The target was a DUF2019 domain-containing protein from Eubacteriales.

Target sequence: MKDISKIIEDYRNSAVNHWKASCEGDHKTANKYYSRLTKIYKLFLGNREILESVLPQLINDNDYAVQTWASAHSLGLGFMKDEAESRLLFISNLPANEAPSFEAKMTLKVWKDKGTLTF

Starting nanobody, numbered sequentially along the chain: QVQLQESGGGLVQAGGSLRLSCAASGRFDEVKSVGWFRQAPGTEREFVAAILREDGSTYYADSVKGRFTISIDKAKNTVYLQMNSLKPEDTAVYYCAASETEIILASGDYWGQGTQVTVSS

Predicted starting complex, target first:
Amino acid sequence: MKDISKIIEDYRNSAVNHWKASCEGDHKTANKYYSRLTKIYKLFLGNREILESVLPQLINDNDYAVQTWASAHSLGLGFMKDEAESRLLFISNLPANEAPSFEAKMTLKVWKDKGTLTF
Amino acid sequence: QVQLQESGGGLVQAGGSLRLSCAASGRFDEVKSVGWFRQAPGTEREFVAAILREDGSTYYADSVKGRFTISIDKAKNTVYLQMNSLKPEDTAVYYCAASETEIILASGDYWGQGTQVTVSS
């Protein structure tokens, strides 16, 4: 039995701490949380019901790091693509000290160039 | 786990060329993107170039377009940055970074130790 609330909490925690560790140059910690985000992505890939129960809430999270990761994953999964693109575009125009604006910009660039994202 | 080691930095006159190498060991087959970043004294780290491992797509900062070329030799698990028409403002420590996503992360997931490039007038 997958606990939807726990998955959402783990995703949020992982995205927030990934961004924090990245900003601090703590690559070991950043890699740890990246790996956790990737495990959750693979769960979405393998279970459409979980994807549909979890990802919409994460795309609409208050935290920009969560929004960025969730939007990137949504594009990779072919899910809520228009909303995910709009979210990444908005974030890409924010100050780099407030949001992962570079990551959002590059994710959009790759997406528009290839029409796919892989994780 | 991927380990990255840069090489090829050095001192060069303006207008000259250098080729940086980023040799990867470990689970490079899991890497989706590799990029070069640079940091000059008193500045923030900035993106230079990236390559996607699967199809070889490349991306460049505007400041280096037309002068720098990123490439990959999958057989050697090595990414190169060919730097031509070098300018004093290219002086920096250059870092190789890899990611297990096609999202090009400014922070990267795995980083090398850096290699110094110094371009003299």
């Amino acid at each position: 039995m997958k606990d939807i609330s726990k998955i959402i909490e783990d995703y949020r925690n992982s995205a927030v701490n990934h961004w924090k560790a990245s900003c601090e140059g703590d690559h070991k910690t950043a890699n740890k949380y990246y790996s956790r985000l990737t495990k959750i992505y693979k769960l979405f890939l393998g279970n459409r019901e979980i994807l549909e129960s979890v990802l919409p809430q994460l795309i609409n999270d208050n935290d920009y790091a969560v929004q960025t990761w969730a939007s990137a994953h949504s594009l990779g999964l072919g899910f809520m693509k228009d909303e995910a693109e709009s979210r990444l575009l908005f974030i890409s125009n924010l100050p780099a000290n407030e949001a992962p604006s570079f990551e959002a910009k590059m994710t959009l660039k790759v997406w528009k160039d290839k029409g796919t994202l892989t994780f | 786990q991927v380990q990255l080691q840069e090489s090829g930095g050095g001192l060069v006159q303006a207008g000259g060329s250098l080729r940086l190498s980023c040799a990867a060991s470990g689970r490079f087959d899991e890497v989706k993107s590799v990029g070069w970043f640079r940091q000059a004294p008193g500045t923030e780290r900035e993106f230079v170039a990236a390559i996607l491992r699967e199809d070889g797509s490349t991306y460049y900062a505007d400041s280096v377009k037309g002068r720098f070329t990123i490439s990959i030799d999958k057989a050697k698990n090595t990414v190169y940055l060919q730097m031509n028409s070098l300018k004093p403002e290219d002086t920096a420590v250059y870092y190789c970074a890899a990611s297990e996503t096609e999202i090009i992360l400014a922070s990267g997931d795995y980083w090398g130790q850096g290699t110094q490039v110094t371009v003299s007038s």

All structures and binding outcomes here were computed rather than measured.

## Candidate 1

The binder's Asp55 went to Ala, Thr101 to Tyr and Leu105 to Gly. In the parent, here the starting design, Asp55 formed a salt bridge with target Lys114, while Thr101 and Leu105 rested against target Tyr34 and Glu103, respectively. The prediction flagged this candidate as probably looser than the parent.

It could not be placed reliably on the target and was dropped. Losing the salt bridge may have contributed.

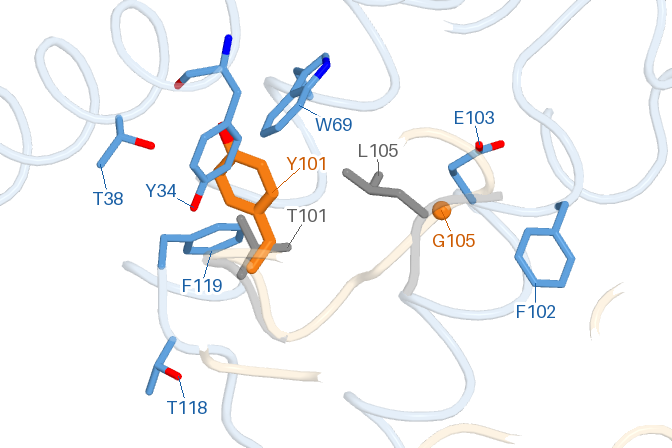
Thr101 to Tyr and Leu105 to Gly overlaid on the parent's pose near target Tyr34 and Glu103, with old side chains gray, new ones orange and target residues blue. These views use one predicted model apiece and draw its polar contacts as dashes; a bond that most other predictions lack is treated as absent in the text.

## Candidate 2

Next came Asp55 to Tyr, Ser57 to Ala and Tyr59 to Thr, all in the binder's CDR2 loop. Asp55 had paired with target Lys114, and Ser57 had grazed target Asp113. Tyr59 had lain across target Met106, Lys109, Val110 and Asp113, hydrogen bonding to the last. With these mutations introduced, predicted affinity fell.

No dependable binding mode emerged. Threonine is probably too short to cover that stretch of helix, though its effect was not isolated.

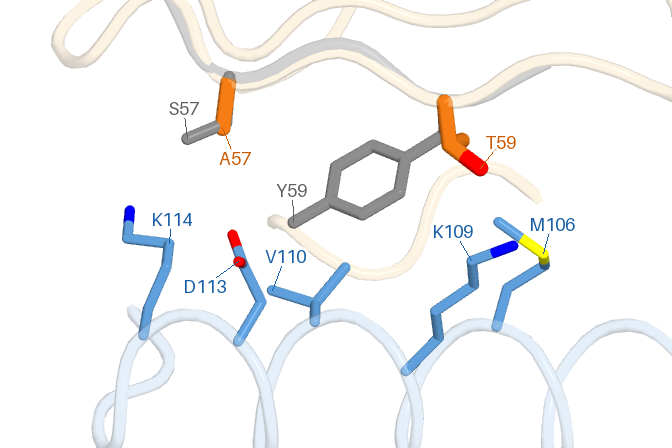
Tyr59 to Thr and Ser57 to Ala overlaid on the parent's pose, beside target Met106, Val110 and Asp113.

## Candidate 3

This candidate changed Leu52 to Phe, Tyr59 to Arg and Glu102 to Asp. Binder Leu52 had touched target Lys114, next to the patch under Tyr59. Binder Glu102 had made a salt bridge to the same lysine and hydrogen bonds to target Thr118. The variant was expected to fall short of the parent.

Its position on the target was uncertain. Arginine may have been unwelcome near target Lys109, and aspartate has less reach than glutamate.

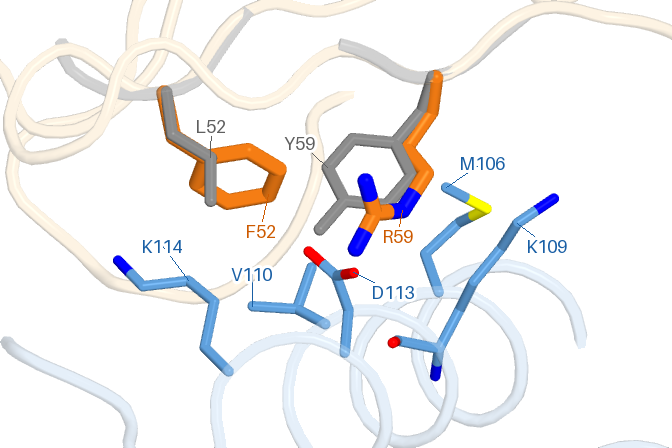
Tyr59 to Arg and Leu52 to Phe overlaid on the parent's pose, near target Lys109, Asp113 and Lys114.

## Candidate 4

In the binder's CDR3 loop, Thr101 went to Ser, Leu105 to Arg and Ser107 to Lys. The old residues had contacted target Tyr34, Glu103 and Ser22, respectively, the last through a hydrogen bond. Relative to the parent, this candidate was predicted to bind better.

Ser101 kept the Tyr34 contact. Arg105 stayed against target Glu103 and added hydrogen bonds to His18 and Ser22, while Lys107 lay along target Trp19, Ser22 and Cys23. The longer side chains plausibly helped by reaching more of the surface, but none could be credited alone. All three mutations were carried forward.

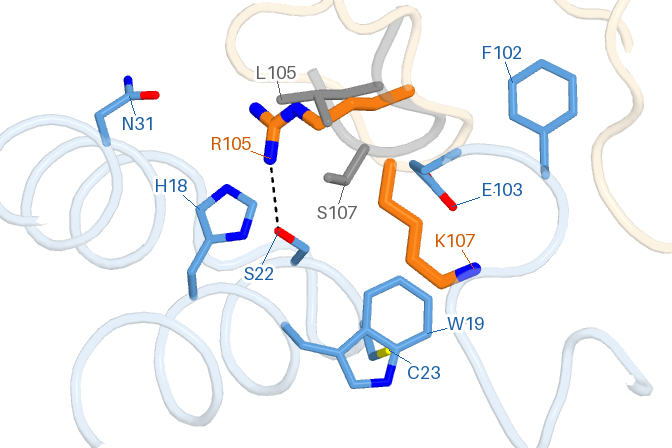
Ser107 to Lys and Leu105 to Arg, with target His18, Trp19, Ser22 and Glu103.

## Candidate 5

The new parent received Leu52 to Glu, Ser57 to Arg and Ile103 to Ser. Leu52 had leaned on target Lys114, Ser57 had skimmed target Asp113 and Lys114, and Ile103 had nestled among target Trp69, Glu103 and Phe119. The computed verdict was a far worse binder.

No convincing complex was found. Putting a small polar serine beside aromatic rings may have sacrificed hydrophobic packing.

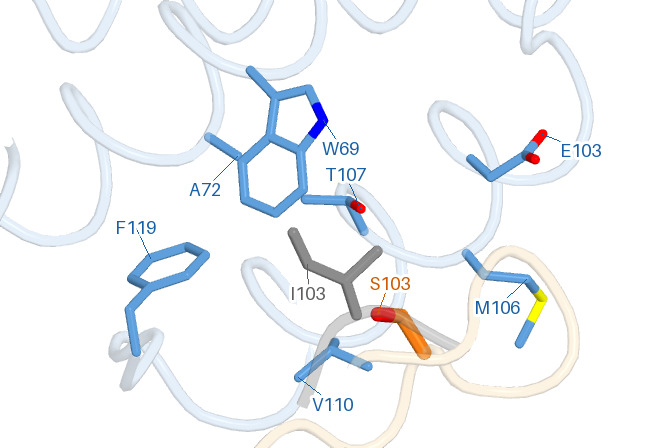
Ile103 to Ser, with target Trp69, Glu103 and Phe119.

## Candidate 6

Here the mutations were Tyr59 to Asn, Ser101 to Leu and Ala106 to Lys. Tyr59 had covered the target helix from Met106 to Asp113, and Ser101 had met target Tyr34. Ala106 had touched target Phe102 and made a backbone hydrogen bond to target Glu103. With these in place, the target was predicted to be engaged far worse than by the parent.

The pose was too uncertain to interpret. Losing the tyrosine ring and crowding CDR3 were both plausible causes.

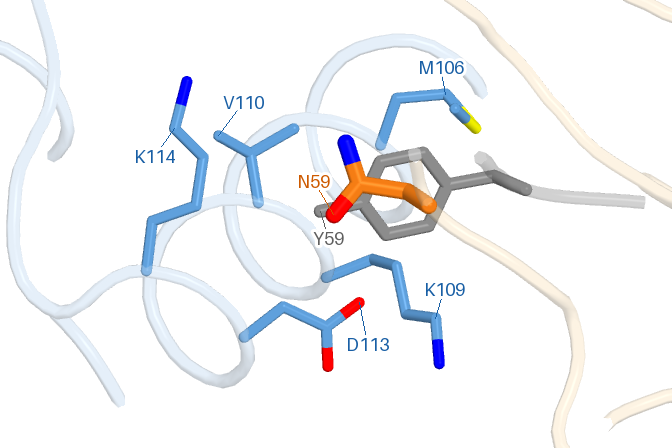
Tyr59 to Asn, with target Met106, Lys109, Val110 and Asp113.

## Candidate 7

This candidate combined Ile104 to Tyr, Arg105 to Ile and Gly108 to Pro. Ile104 had sat against target Phe102 and Met106, Arg105 had hydrogen bonded to target His18 and Ser22, and the Gly108 backbone had bonded to target His27. The trio was flagged as probably much looser than the parent in the prediction.

The binder found no reliable placement. Isoleucine cannot replace arginine's side-chain hydrogen bonds, and a bulky tyrosine or rigid proline could have distorted the loop.

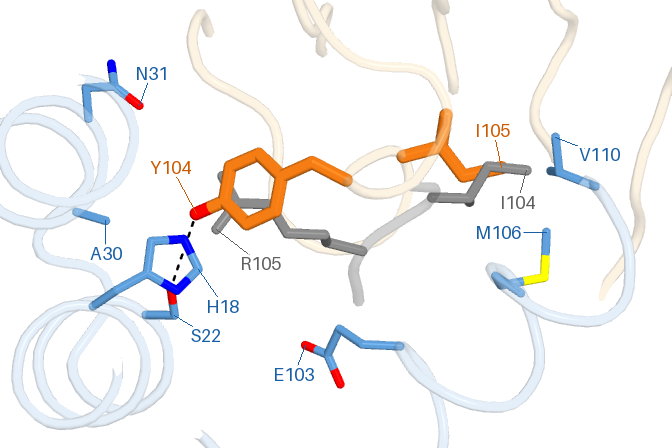
Ile104 to Tyr and Arg105 to Ile, with target His18, Ser22 and Met106.

## Candidate 8

The binder's Asp55 went to Thr, Ile103 to Val and Asp109 to Tyr. On the target, the first had paired with Lys114, the second had touched Trp69, Glu103 and Phe119, and the third had met Asn31. With these introduced, modelled affinity fell.

The pose shifted, and Thr55 made no lasting contact. Val103 touched target Glu103 and Thr107 but neither aromatic ring, while Tyr109 met target His27 and Ala30. Binder Tyr59 also lost its packing against target Val110 and Asp113. The new contacts apparently did not repay these losses.

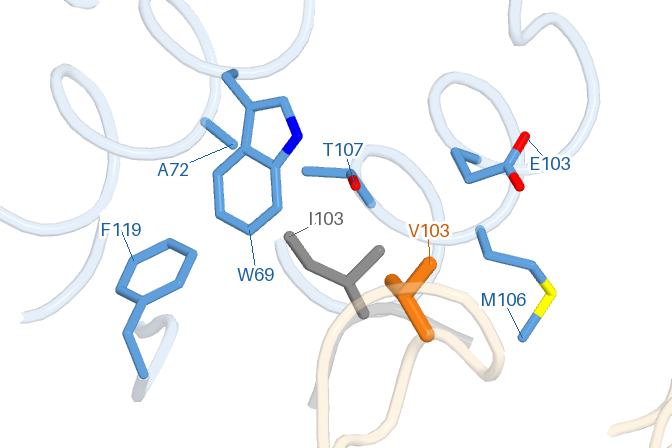
Ile103 to Val, with target Trp69, Glu103, Thr107 and Phe119.

## Candidate 9

Next were Leu52 to Tyr, Ala106 to Gly and Gly108 to Val. Leu52 had contacted target Lys114, Ala106 target Phe102 and Glu103, and Gly108 target His27. Given these mutations, the variant was expected to surpass the parent.

The binder settled into a different pose. Tyr52 only brushed target Val110 and Lys114, and Gly106 grazed target Asn31, to which the Val108 backbone hydrogen bonded. Elsewhere, binder Ser57 gained a hydrogen bond to target Lys114, and binder Asp62 a salt bridge to target Lys105. The benefit may have come from this repositioning more than from the new side chains' own contacts. This candidate became the parent.

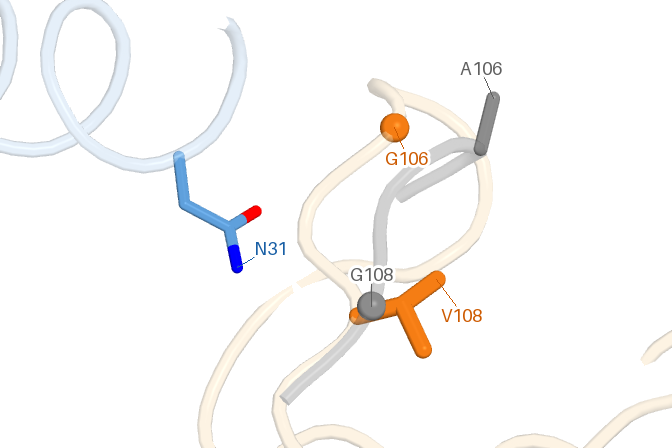
Ala106 to Gly and Gly108 to Val near target Asn31, with the old binder overlaid on the new pose.

## Candidate 10

A single mutation changed binder Ile104 to Leu. In the parent's pose, the isoleucine touched target Met106 and Val110. Relative to that parent, the candidate was predicted to bind far better.

Leu104 lay against target Phe102 and Met106, and the backbone of binder Gly106 gained a hydrogen bond to target His18. Leucine is the same size as isoleucine but branches farther from the backbone, so shape probably made the difference. The mutation was kept.

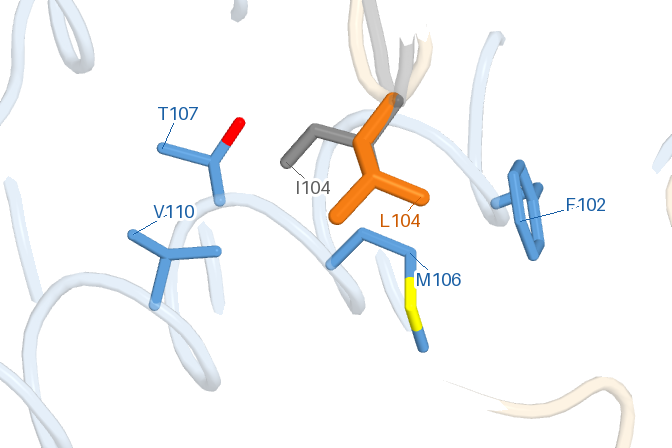
Ile104 to Leu, with target Phe102, Met106 and Val110.

## Candidate 11

Lys107 to Glu reversed the charge of a binder residue that by now rested on target Asn31 and Tyr34. The prediction was a far worse binder.

No trustworthy pose remained. Glutamate may have lacked the long aliphatic stem needed against the tyrosine. Charge could also have mattered, although the lysine had shown no salt bridge.

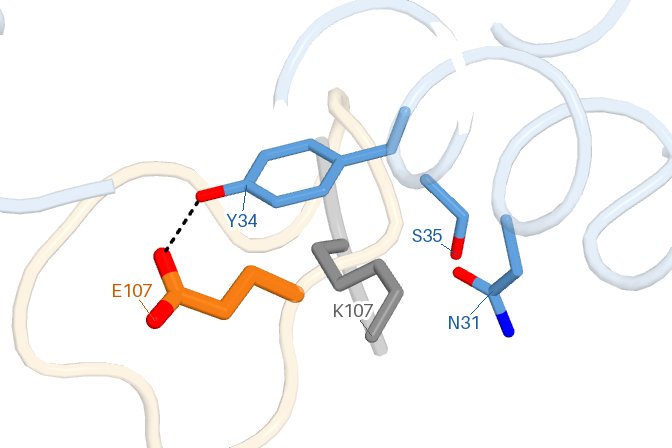
Lys107 to Glu, with target Asn31, Tyr34 and Ser35.

## Candidate 12

This candidate changed Tyr59 to Trp, Ser101 to Gly and Glu102 to Gln. Tyr59 had still covered its helical patch and bonded to target Asp113, Ser101 had touched target Tyr34, and Glu102 had hydrogen bonded to target Thr118. With these in place, modelled engagement of the target was far worse than the parent's.

The complex could not be modelled with confidence. Tryptophan is aromatic but lacks tyrosine's hydroxyl, one possible cost among the three changes.

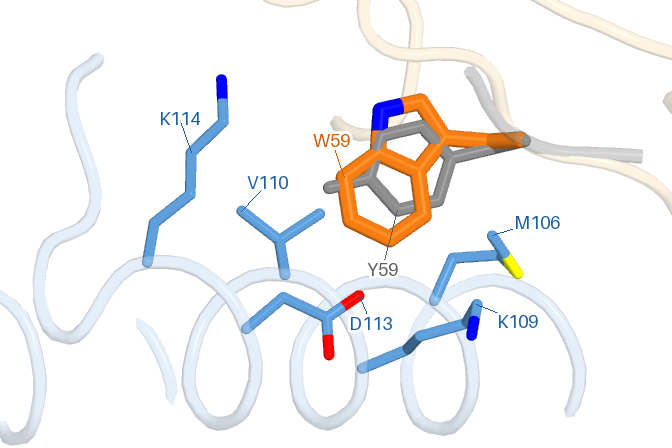
Tyr59 to Trp, with target Met106, Lys109, Val110 and Asp113.

## Candidate 13

Leu104 to Val altered the binder residue lying against target Phe102 and Met106. The calculation flagged it as probably much looser than the parent.

Val104 reached only Met106. Binder Ser101 lost target Tyr34, and the backbones of binder Arg105 and Gly106 lost their bonds to target His18. Like isoleucine, valine branches next to the backbone, and in this pose both missed Phe102, suggesting that leucine's reach helped seat the whole loop.

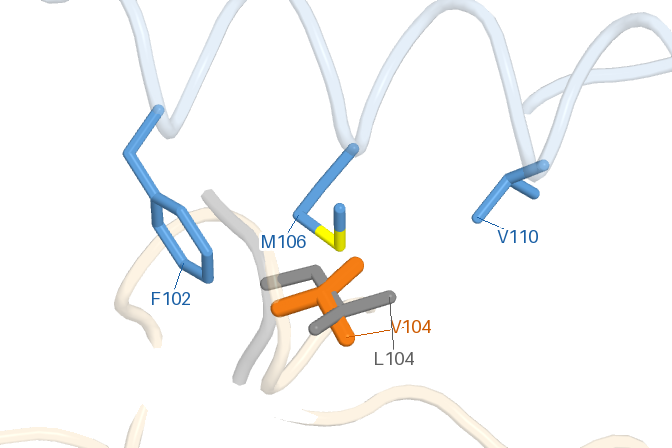
Leu104 to Val, with target Phe102, Met106 and Val110.

## Candidate 14

Gly106 to Arg added a side chain where the binder's backbone had bonded to target His18. With it introduced, predicted affinity fell sharply.

Arg106 kept that bond, touched target Tyr34 and Trp69, and hydrogen bonded to target Thr107. But the pose shifted, and binder Asp55 and Ser57 lost their bonds to target Lys114, which paired with binder Glu54 instead. Making room for arginine seemingly cost more than its contacts returned.

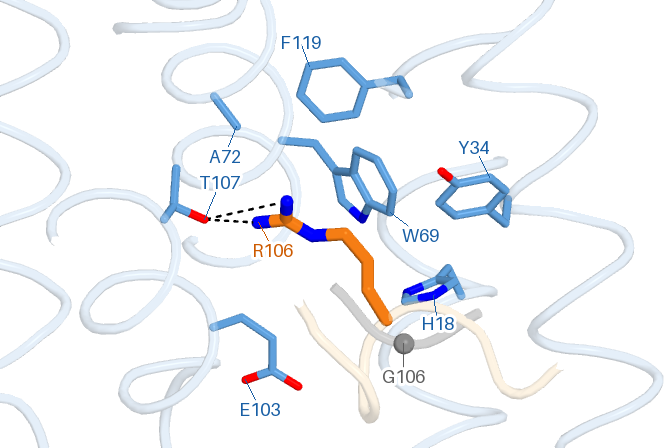
Gly106 to Arg, with target His18, Tyr34, Trp69 and Thr107.

## Candidate 15

Tyr52 to Arg replaced a binder ring that had come to rest against target Lys114. The variant was expected to fall far short of the parent.

Arg52 made only glancing contact with target Val110, Lys114 and Thr118. Hydrogen bonds from binder Glu102 to target Thr118 and from binder Gly106 to target His18 disappeared. A positive charge beside the lysine may have unsettled the interface.

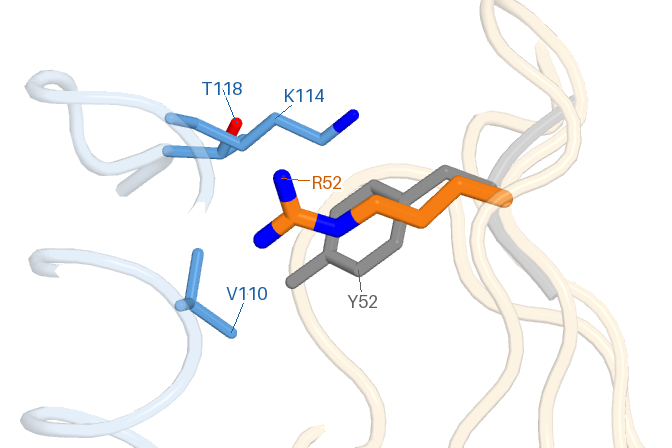
Tyr52 to Arg, with target Val110, Lys114 and Thr118.

## Candidate 16

The binder's Ser101 went to Tyr, Glu102 to His and Arg105 to Gln. Ser101 had touched target Tyr34, and Glu102 had bonded to target Thr118. Arg105 had lain against target Phe119, with hydrogen bonds to His18 and the Thr118 backbone. Relative to the parent, this candidate was predicted to bind far worse.

Tyr101 scarcely reached target Tyr34, and binder Gly106 lost its bond to target His18. Yet His102 still bonded to target Thr118, and Gln105 contacted target Tyr34, Thr107 and Phe119, so the contacts did not fully explain the size of the drop.

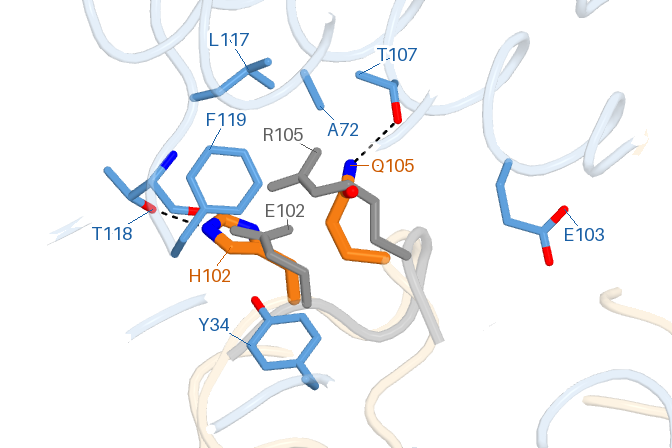
Arg105 to Gln and Glu102 to His, with target Tyr34, Thr107, Thr118 and Phe119.

## What the predictions favored

The best design was candidate 10, predicted to bind far better than the start, with a confidently modelled interface. It carried Leu52 to Tyr, Thr101 to Ser, Ile104 to Leu, Leu105 to Arg, Ala106 to Gly, Ser107 to Lys and Gly108 to Val.

Final sequence: QVQLQESGGGLVQAGGSLRLSCAASGRFDEVKSVGWFRQAPGTEREFVAAIYREDGSTYYADSVKGRFTISIDKAKNTVYLQMNSLKPEDTAVYYCAASESEILRGKVDYWGQGTQVTVSS

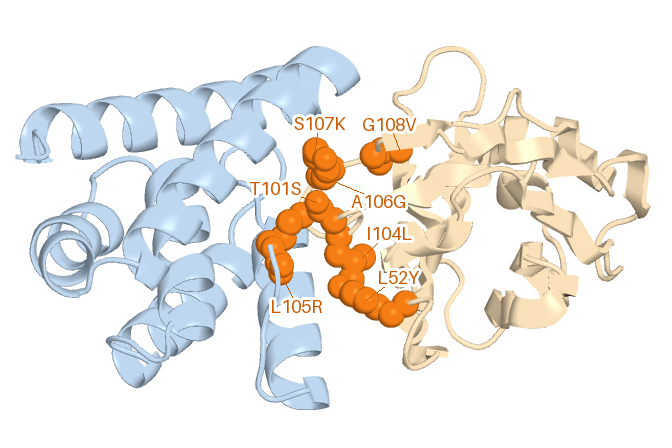
The final complex, with the target pale blue, the binder pale orange and side chains that differ from the start as orange spheres.

Single mutations gave the clearest lessons. The predictions favored leucine at binder position 104, against target Phe102 and Met106, over isoleucine or valine. They preferred glycine to bulky arginine at 106, where the backbone met target His18. They also preferred lysine to glutamate at 107, along target Asn31 and Tyr34, and tyrosine to arginine at 52, beside target Lys114.

Combined mutations gave softer evidence. Every candidate that replaced binder Tyr59, Asp55, Glu102 or Ile103 fared worse. That argued for keeping a tyrosine across the target helix at Asp113, an acid facing target Lys114, a glutamate at target Thr118 and the isoleucine at 103. A small serine at binder position 101 and a long arginine at 105 also belonged to the favored set.

Overall, the predictions favored a closely fitted CDR3 backed by CDR2's aromatic and polar contacts. The changes to avoid were shortening the hydrophobic side chain at 104, adding bulk at 106, and placing an acid at 107 or a positive charge at 52.